A tryptophan on a helix of the target acetyltransferase lay amid the binding site studied here, with basic residues a turn away on either side and a largely hydrophobic helix nearby. A 77-residue minibinder was varied against this surface. Structures and outcomes were computed rather than measured, so every statement about binding is a prediction from a modelled interface.

Target sequence: MTDDTEETAPRHDRIDHHPTPGPLNSLQYWTDAKPVWRVMLNYVFVLIARIAPSLKIRNWALRRIGVTVGRGVSWGLEATPDVFWPELVTVEDHAIIGYDSVILCHEFLQDEYRTGEVVVGERAMVGAKATILPGVRIGEGAQVAANSLVTRDVPAGETVAGVPARPMSDGLSDDD

Starting binder: NEKEEEKEEVLKAFKESVEEFEDVVENDDEFSKSELKYIAIVEALVVLVFGFIFGIDEEDVEELQEKYEELWDKVSQ

Modelled complex:
């Protein structure tokens, strides 16, 4: 059910497709997709951001490599934005990016790699260990429960949970 | 050639980063003095390490280092 709608979800309209240049899987050709020095630099600052002593320093480190980070954004320990394309990540004012969560703006696949922007809206909360897929928009004030896999846009103010994440209706719809 | 172009791109990015940090030091009150000093040390170390890895000319690395030292002194006032 959800897998069919996943292929037609709006995030797919925000995905760029890049066929592999040769017979190996796309990750083998990653140096054709991004300059080595850029990815090395990105990784250094992502590591700094994952453990830095202050939230302001974490925000600086990520802005330094091209992440759009609004005012008052909080990154939990080990939270990891996309290392290859940090410039495709936008986290708006006051959002919380939970402990050990991952924001993906790319996928290296067998026959292609994909890139797509991710936007985490103002005051949105991404739960611990959540994974956000390329092209996803998380609306203002939306909440992503811990351990969720977000494969679709999350409307403003909505709470989603699970793998794949689905709307949570105030806890009443499935309390049985 | 391709290696020379890569060196030029890396150097350009580091020069831009120094300018961005200088603007933060002069115009932004978001960071404490200790945070600005942390940033200056990190950026200087990155320049040193990447300068070595990518073969940036010593004169260019020294120039960038001097700029971060100047900004450190300004922060320390």
């Amino acid at each position: 059910m959800t897998d069919d709608t996943e292929e037609t979800a709006p995030r797919h309209d925000r995905i760029d497709h890049h066929p592999t240049p040769g017979p190996l899987n796309s990750l083998q050709y990653w140096t054709d997709a991004k300059p080595v020095w850029r990815v090395m630099l990105n990784y250094v600052f992502v590591l700094i951001a994952r453990i830095a002593p202050s939230l302001k320093i974490r925000n600086w480190a990520l802005r330094r490599i091209g992440v759009t980070v609004g005012r008052g954004v909080s990154w939990g320990l080990e939270a990891t934005p996309d290392v290859f394309w940090p410039e495709l990540v936008t986290v708006e004012d006051h959002a919380i990016i939970g402990y050990d969560s991952v924001i993906l703006c790319h996928e290296f696949l067998q026959d292609e790699y994909r890139t797509g922007e991710v936007v985490v809206g103002e005051r949105a909360m991404v739960g611990a260990k959540a994974t956000i897929l390329p092209g996803v928009r998380i609306g203002e004030g939306a909440q992503v429960a811990a351990n969720s896999l977000v494969t679709r846009d999350v409307p403003a103010g909505e709470t989603v949970a699970g793998v794949p994440a689905r709307p949570m209706s105030d806890g009443l719809s499935d309390d049985d | 050639n391709e290696k020379e172009e890569e060196k030029e791109e890396v150097l350009k990015a580091f020069k831009e980063s120094v300018e961005e940090f200088e603007d933060v030091v002069e115009n932004d009150d978001e960071f404490s003095k200790s945070e600005l000093k942390y940033i200056a040390i990190v950026e200087a170390l990155v320049v040193l390490v990447f300068g070595f890895i990518f073969g940036i000319d010593e004169e260019d690395v020294e120039e960038l280092q001097e700029k971060y030292e100047e900004l450190w002194d300004k922060v320390s006032q």

That tryptophan, Trp60, met binder Phe31 from a loop and Ile39, Val42 and Glu43 from helix 2. Helix 2 continued across target Phe45, Leu41 and Met40, while helix 1 covered target Trp37. Each mutant was made from, and compared with, the best design so far, termed the parent.

Glu30Lys/Val42Ile/Phe54Ala ranked far worse than the parent. Reversing the charge at loop position 30 removed a salt bridge to target Arg63, and shortening Phe54 in helix 2 gave up packing against target Trp37 and Met40. Ile42 reached beyond target Trp60 to Phe45 and Ile48, apparently without offsetting those losses.

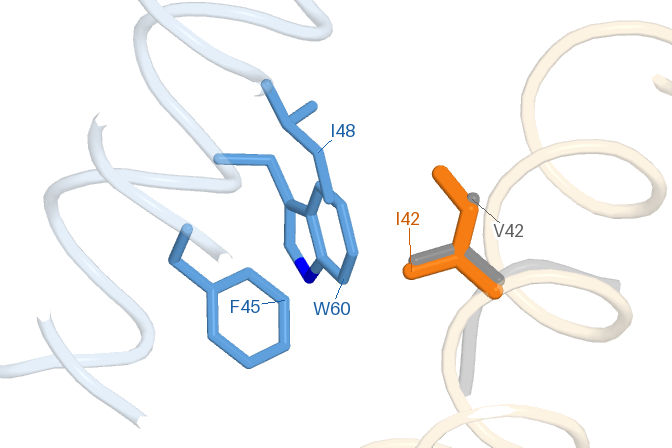
Val42Ile is shown beside target Phe45, Ile48 and Trp60, with the old side chain gray, the new one orange and target residues blue. Throughout, dashed lines are the polar contacts of just the one model drawn; a bond that most other predictions lack is treated as absent in the text.

Glu9Lys/Ser17Phe/Val46Pro was much less likely to bind, by the model, and could not be placed reliably. In the parent, Glu9 touched target Trp37, Ser17 hydrogen-bonded to target Arg64, and Val46 met target Phe45. Phenylalanine lacks serine's hydroxyl, and proline may have distorted helix 2.

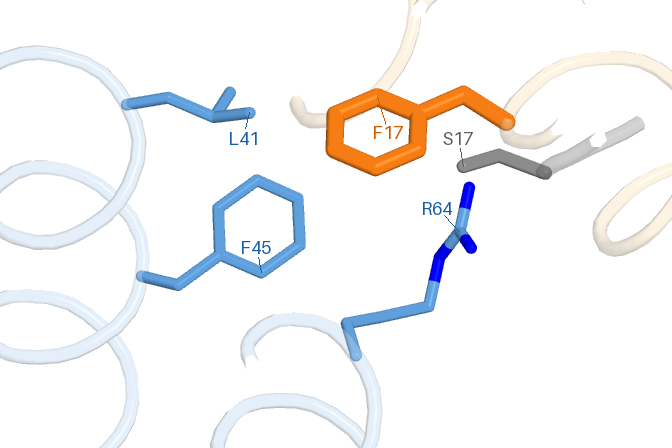
Ser17Phe is shown with target Leu41, Phe45 and Arg64.

Val10Leu/Phe14Ile/Phe50Tyr scored far below the parent, with no dependable binding geometry. Val10 had rested against target Trp37, while Phe14, also in helix 1, had only grazed the target. Phe50 in helix 2 had covered target Met40 and Leu41, a nonpolar patch where an added hydroxyl may have been poorly accommodated.

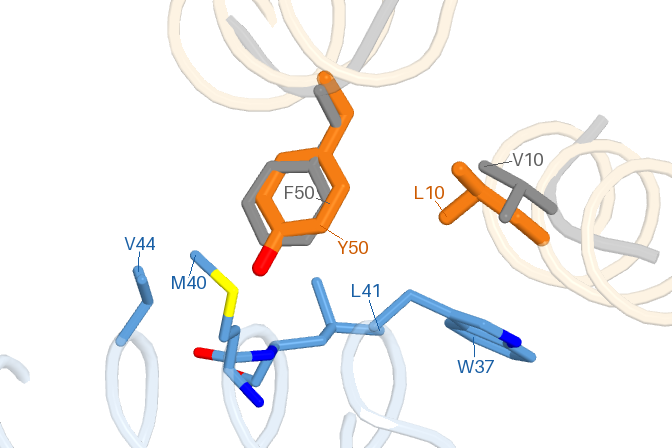
Phe50Tyr and Val10Leu appear beside target Trp37, Met40, Leu41 and Val44.

Phe31Tyr/Glu43Asp/Phe50Trp was predicted to diminish binding sharply. The shorter Asp43 kept the salt bridge to target Arg64 but no longer packed against that residue. However, Tyr31 retained its partners, and Trp50 added contact with target Val44 and a hydrogen bond to the backbone of target Trp37, so the contacts explained little of the decline.

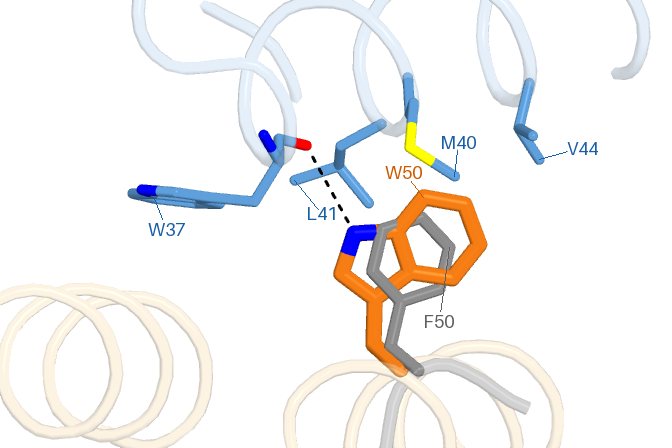
Phe50Trp is drawn with target Trp37, Met40, Leu41 and Val44.

Glu9Lys/Phe31Met/Tyr38Thr was expected to be a much weaker binder. Lys9 scarcely reached target Trp37, Met31 lost target Trp60, and Thr38 in helix 2 kept target Ile57 but lost Pro53. The salt bridge from binder Glu30 to target Arg63 also disappeared. Removing the aromatic rings probably left this end of the site poorly covered.

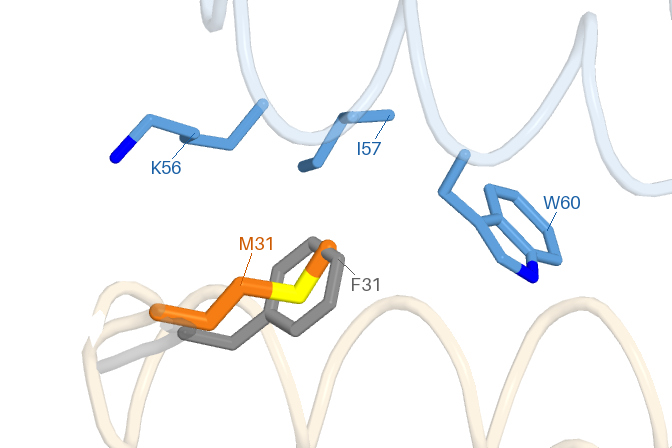
Phe31Met is shown with target Lys56, Ile57 and Trp60.

The model ranked Ile39Tyr/Val42Met/Val46Trp far worse and found no convincing placement for it. The original side chains lined one face of helix 2, against target Trp60 and Phe45. Enlarging them together may have crowded those rings.

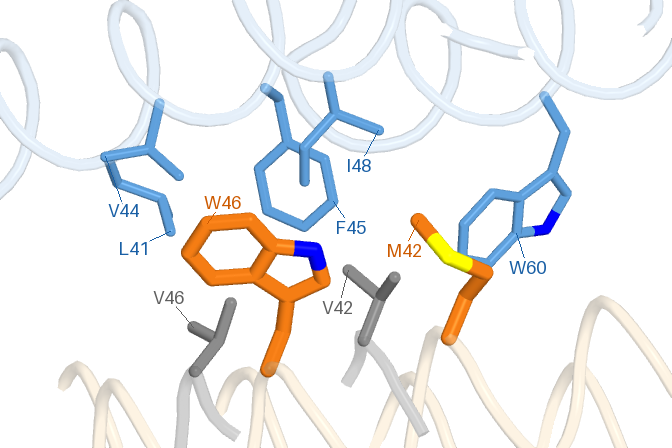
Val46Trp and Val42Met appear with target Val44, Phe45, Ile48 and Trp60.

With Glu43Asp/Val46His/Phe50Met, the design scored well below the parent. Asp43 again kept its salt bridge to target Arg64 without the packing, His46 set a polar ring against target Phe45, and Met50 held target Leu41 but lost Met40. A new salt bridge from binder Glu20 to Arg64 seemingly could not compensate for the poorer hydrophobic fit.

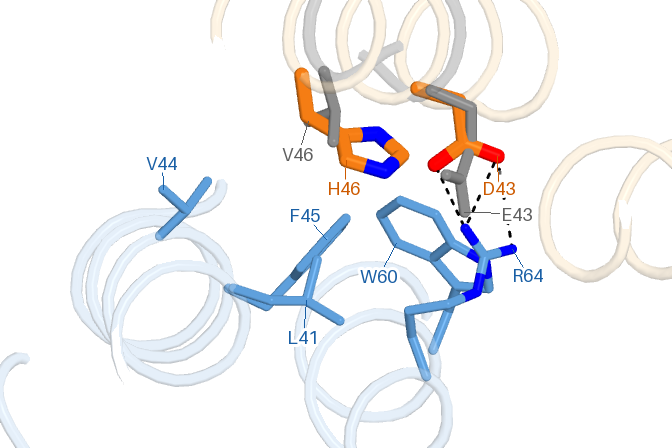
Glu43Asp and Val46His are drawn beside target Phe45, Trp60 and Arg64.

Ile39Met/Asp57Asn/Leu64Ile was predicted to boost binding and became the parent. The flexible, unbranched Met39 kept target Trp60 and also reached Ile57, although binder Glu35 stopped packing against target Lys56. Binder positions 57, in a loop, and 64, in helix 3, made no lasting target contact before or after. Methionine was thus the likeliest contributor, though its effect was not isolated.

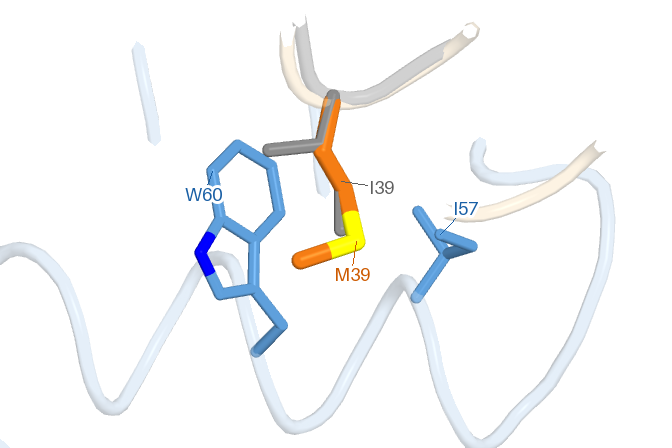
Ile39Met is shown with target Ile57 and Trp60.

Val42Gly/Glu43Trp/Phe50Tyr ranked far worse than this new parent and gave no reliable complex. Glycine removed a side chain that had met target Phe45 and Trp60, tryptophan removed the charge paired with target Arg64, and tyrosine again added a hydroxyl at a nonpolar contact. Any of these could have been responsible.

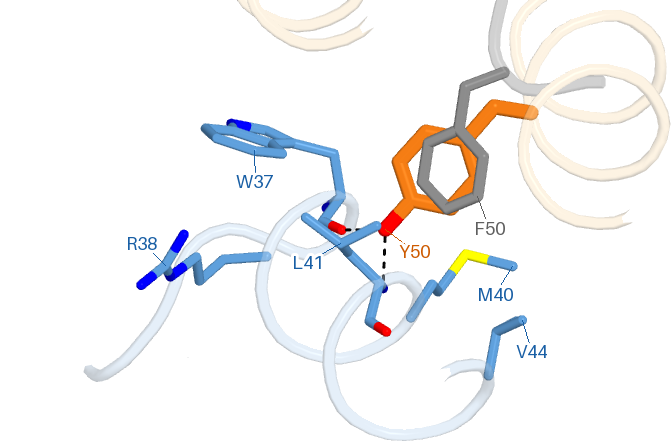
Phe50Tyr appears beside target Trp37, Met40, Leu41 and Val44.

For Ala13Leu/Tyr38Phe/Met39Leu, much weaker binding was expected. Leu13 in helix 1 added contact with target Arg64 and Leu39 kept the partners of methionine, but Phe38 lost target Pro53. Elsewhere, binder Glu35 lost a salt bridge to target Lys56, and binder Ile53 and Phe54 left target Met40, suggesting that these modest mutations had shifted helix 2.

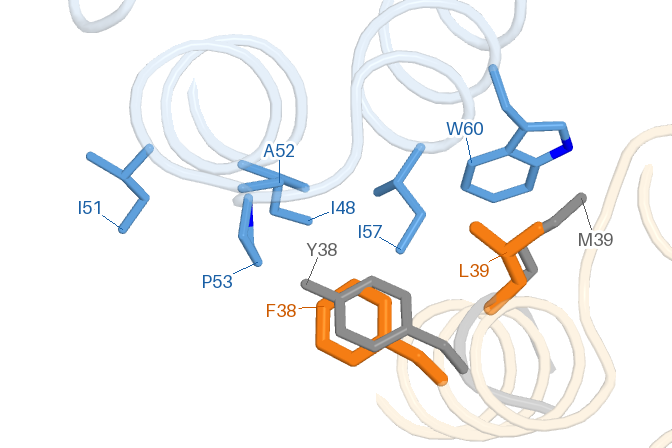
Tyr38Phe and Met39Leu are shown with target Ile48, Pro53, Ile57 and Trp60.

Phe14Glu/Glu35Arg/Glu43Gly was far less likely to bind, by the model, which left its position uncertain. Parental Glu35, in helix 2, had hydrogen-bonded to target Ser54 and paired with Lys56, while Glu43 had paired with target Arg64. Replacing both acids probably spoiled the charge match, and a charge at position 14 may have disturbed the binder's fold.

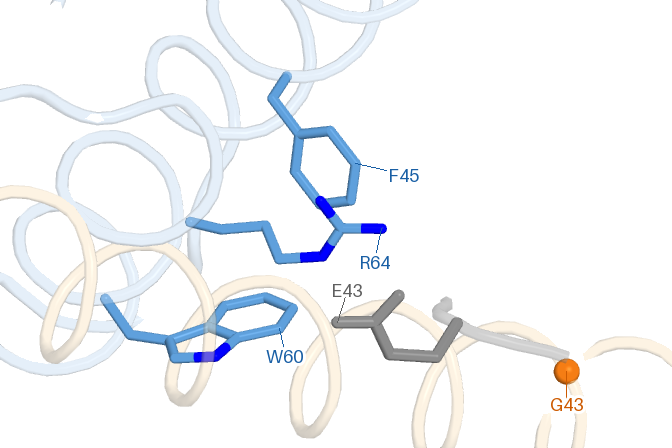
Glu43Gly is overlaid on the parent's pose beside target Phe45, Trp60 and Arg64.

Tyr38Glu/Glu43Arg/Phe54Asn scored far below the parent, and no trustworthy arrangement emerged. Polar side chains replaced the rings that had covered target Pro53 and Ile57 at one end of the site and Trp37 and Met40 at the other. Binder Arg43 would presumably also have repelled target Arg64.

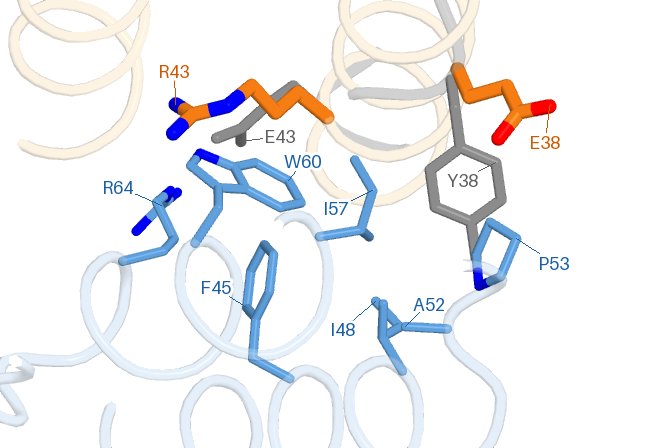
Tyr38Glu and Glu43Arg are overlaid on the parent's pose with target Pro53, Ile57, Trp60 and Arg64.

Ser17Lys/Glu35Thr/Glu43Asp was predicted to diminish binding greatly. No bound pose was well supported, but the parent's contacts suggested an electrostatic cause. Lysine replaced a hydrogen-bonding partner of target Arg64 with a like charge, threonine removed the acid facing target Lys56, and aspartate shortened the acid at position 43.

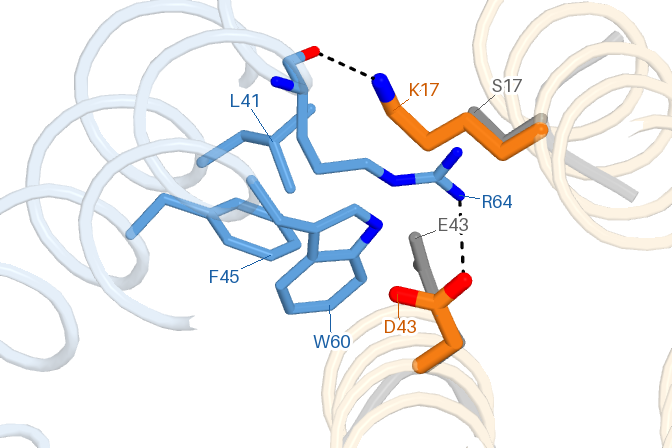
Glu43Asp and Ser17Lys appear with target Leu41, Phe45, Trp60 and Arg64.

Glu30Asp/Phe31Val/Phe50Ile ranked much worse. Asp30 preserved the backbone hydrogen bond to target Lys56, but Val31 only brushed that lysine and lost target Trp60. Ile50 kept target Met40 while losing Leu41 and Val44, and binder Glu35 exchanged its salt bridge to Lys56 for packing. The smaller, branched side chains apparently lacked the reach of phenylalanine.

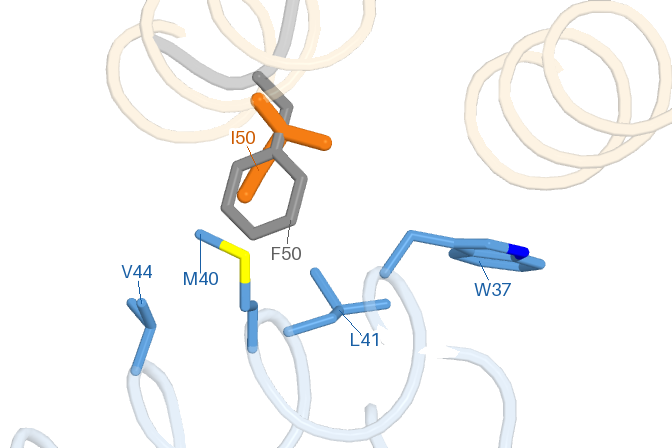
Phe50Ile is drawn with target Trp37, Met40, Leu41 and Val44.

Glu6Ile/Val10Ile/Ala13Asn was expected to be a stronger binder and was carried forward as the parent. These helix 1 positions all stayed against target Trp37, and Asn13 added a hydrogen bond to target Arg64, although binder Ile53 lost target Met40. The gain may have come from a more hydrophobic setting for the indole, the new hydrogen bond, or both.

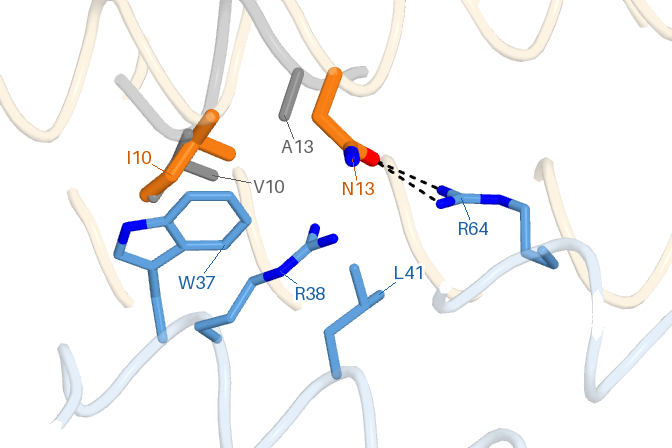
Ala13Asn and Val10Ile are shown with target Trp37, Arg38, Leu41 and Arg64.

Asn13Tyr/Glu35Met/Tyr38Leu scored far below that parent. Tyr13 spread onto target Arg38 and Leu41 and hydrogen-bonded to both the side chain and backbone of Arg64. However, Met35 lost target Ser54 and Lys56, Leu38 made no persistent contact, and binder Ile6 and Val42 left target Trp37 and Ile48, respectively. The local gains were apparently outweighed by these wider losses.

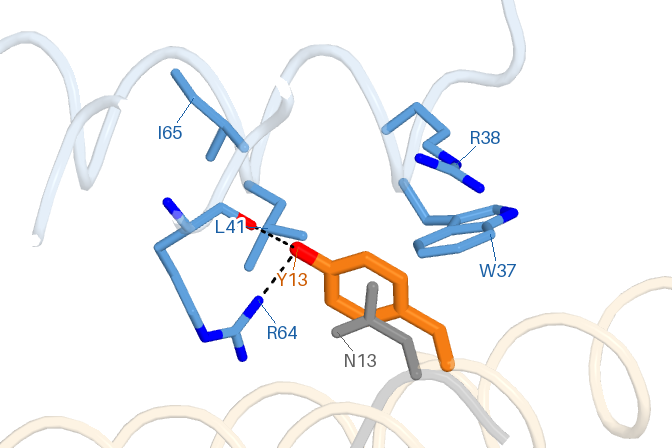
Asn13Tyr appears beside target Trp37, Arg38, Leu41 and Arg64.

The best design overall combined Ile39Met/Asp57Asn/Leu64Ile with Glu6Ile/Val10Ile/Ala13Asn. It ranked better than the starting binder, and its interface was predicted with confidence.

Final binder: NEKEEIKEEILKNFKESVEEFEDVVENDDEFSKSELKYMAIVEALVVLVFGFIFGINEEDVEEIQEKYEELWDKVSQ

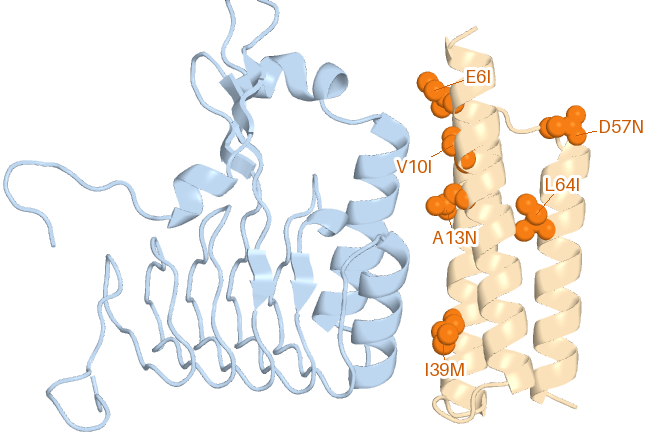
The final complex is shown with the target pale blue, the binder pale orange and side chains that differ from the start as orange spheres.

The predictions favored a binder that laid aliphatic side chains along the target's central hydrophobic surface: Met39 on target Trp60, Val42 among target Phe45, Ile48 and Trp60, and Val46 on Phe45. Aromatic rings were preferred at either end, with binder Phe31 on target Lys56 and Trp60, Tyr38 on target Pro53 and Ile57, Phe50 on target Met40 and Leu41, and Phe54 on target Trp37 and Met40. Binder Ile6 and Ile10 gave Trp37 further nonpolar cover. The target's polar groups were best met by acids and small hydrogen-bonding residues, namely binder Glu43, Asn13 and Ser17 around Arg64, and binder Glu30 and Glu35 near Lys56 and Ser54.

The predictions disfavored mutants that shrank the aromatic rings, replaced Phe50 or Glu43, brought positive charge toward the target's basic residues, or put proline, glycine or large rings in the middle of helix 2. Because mutations were always made together, these preferences applied more firmly to the combinations than to any single residue.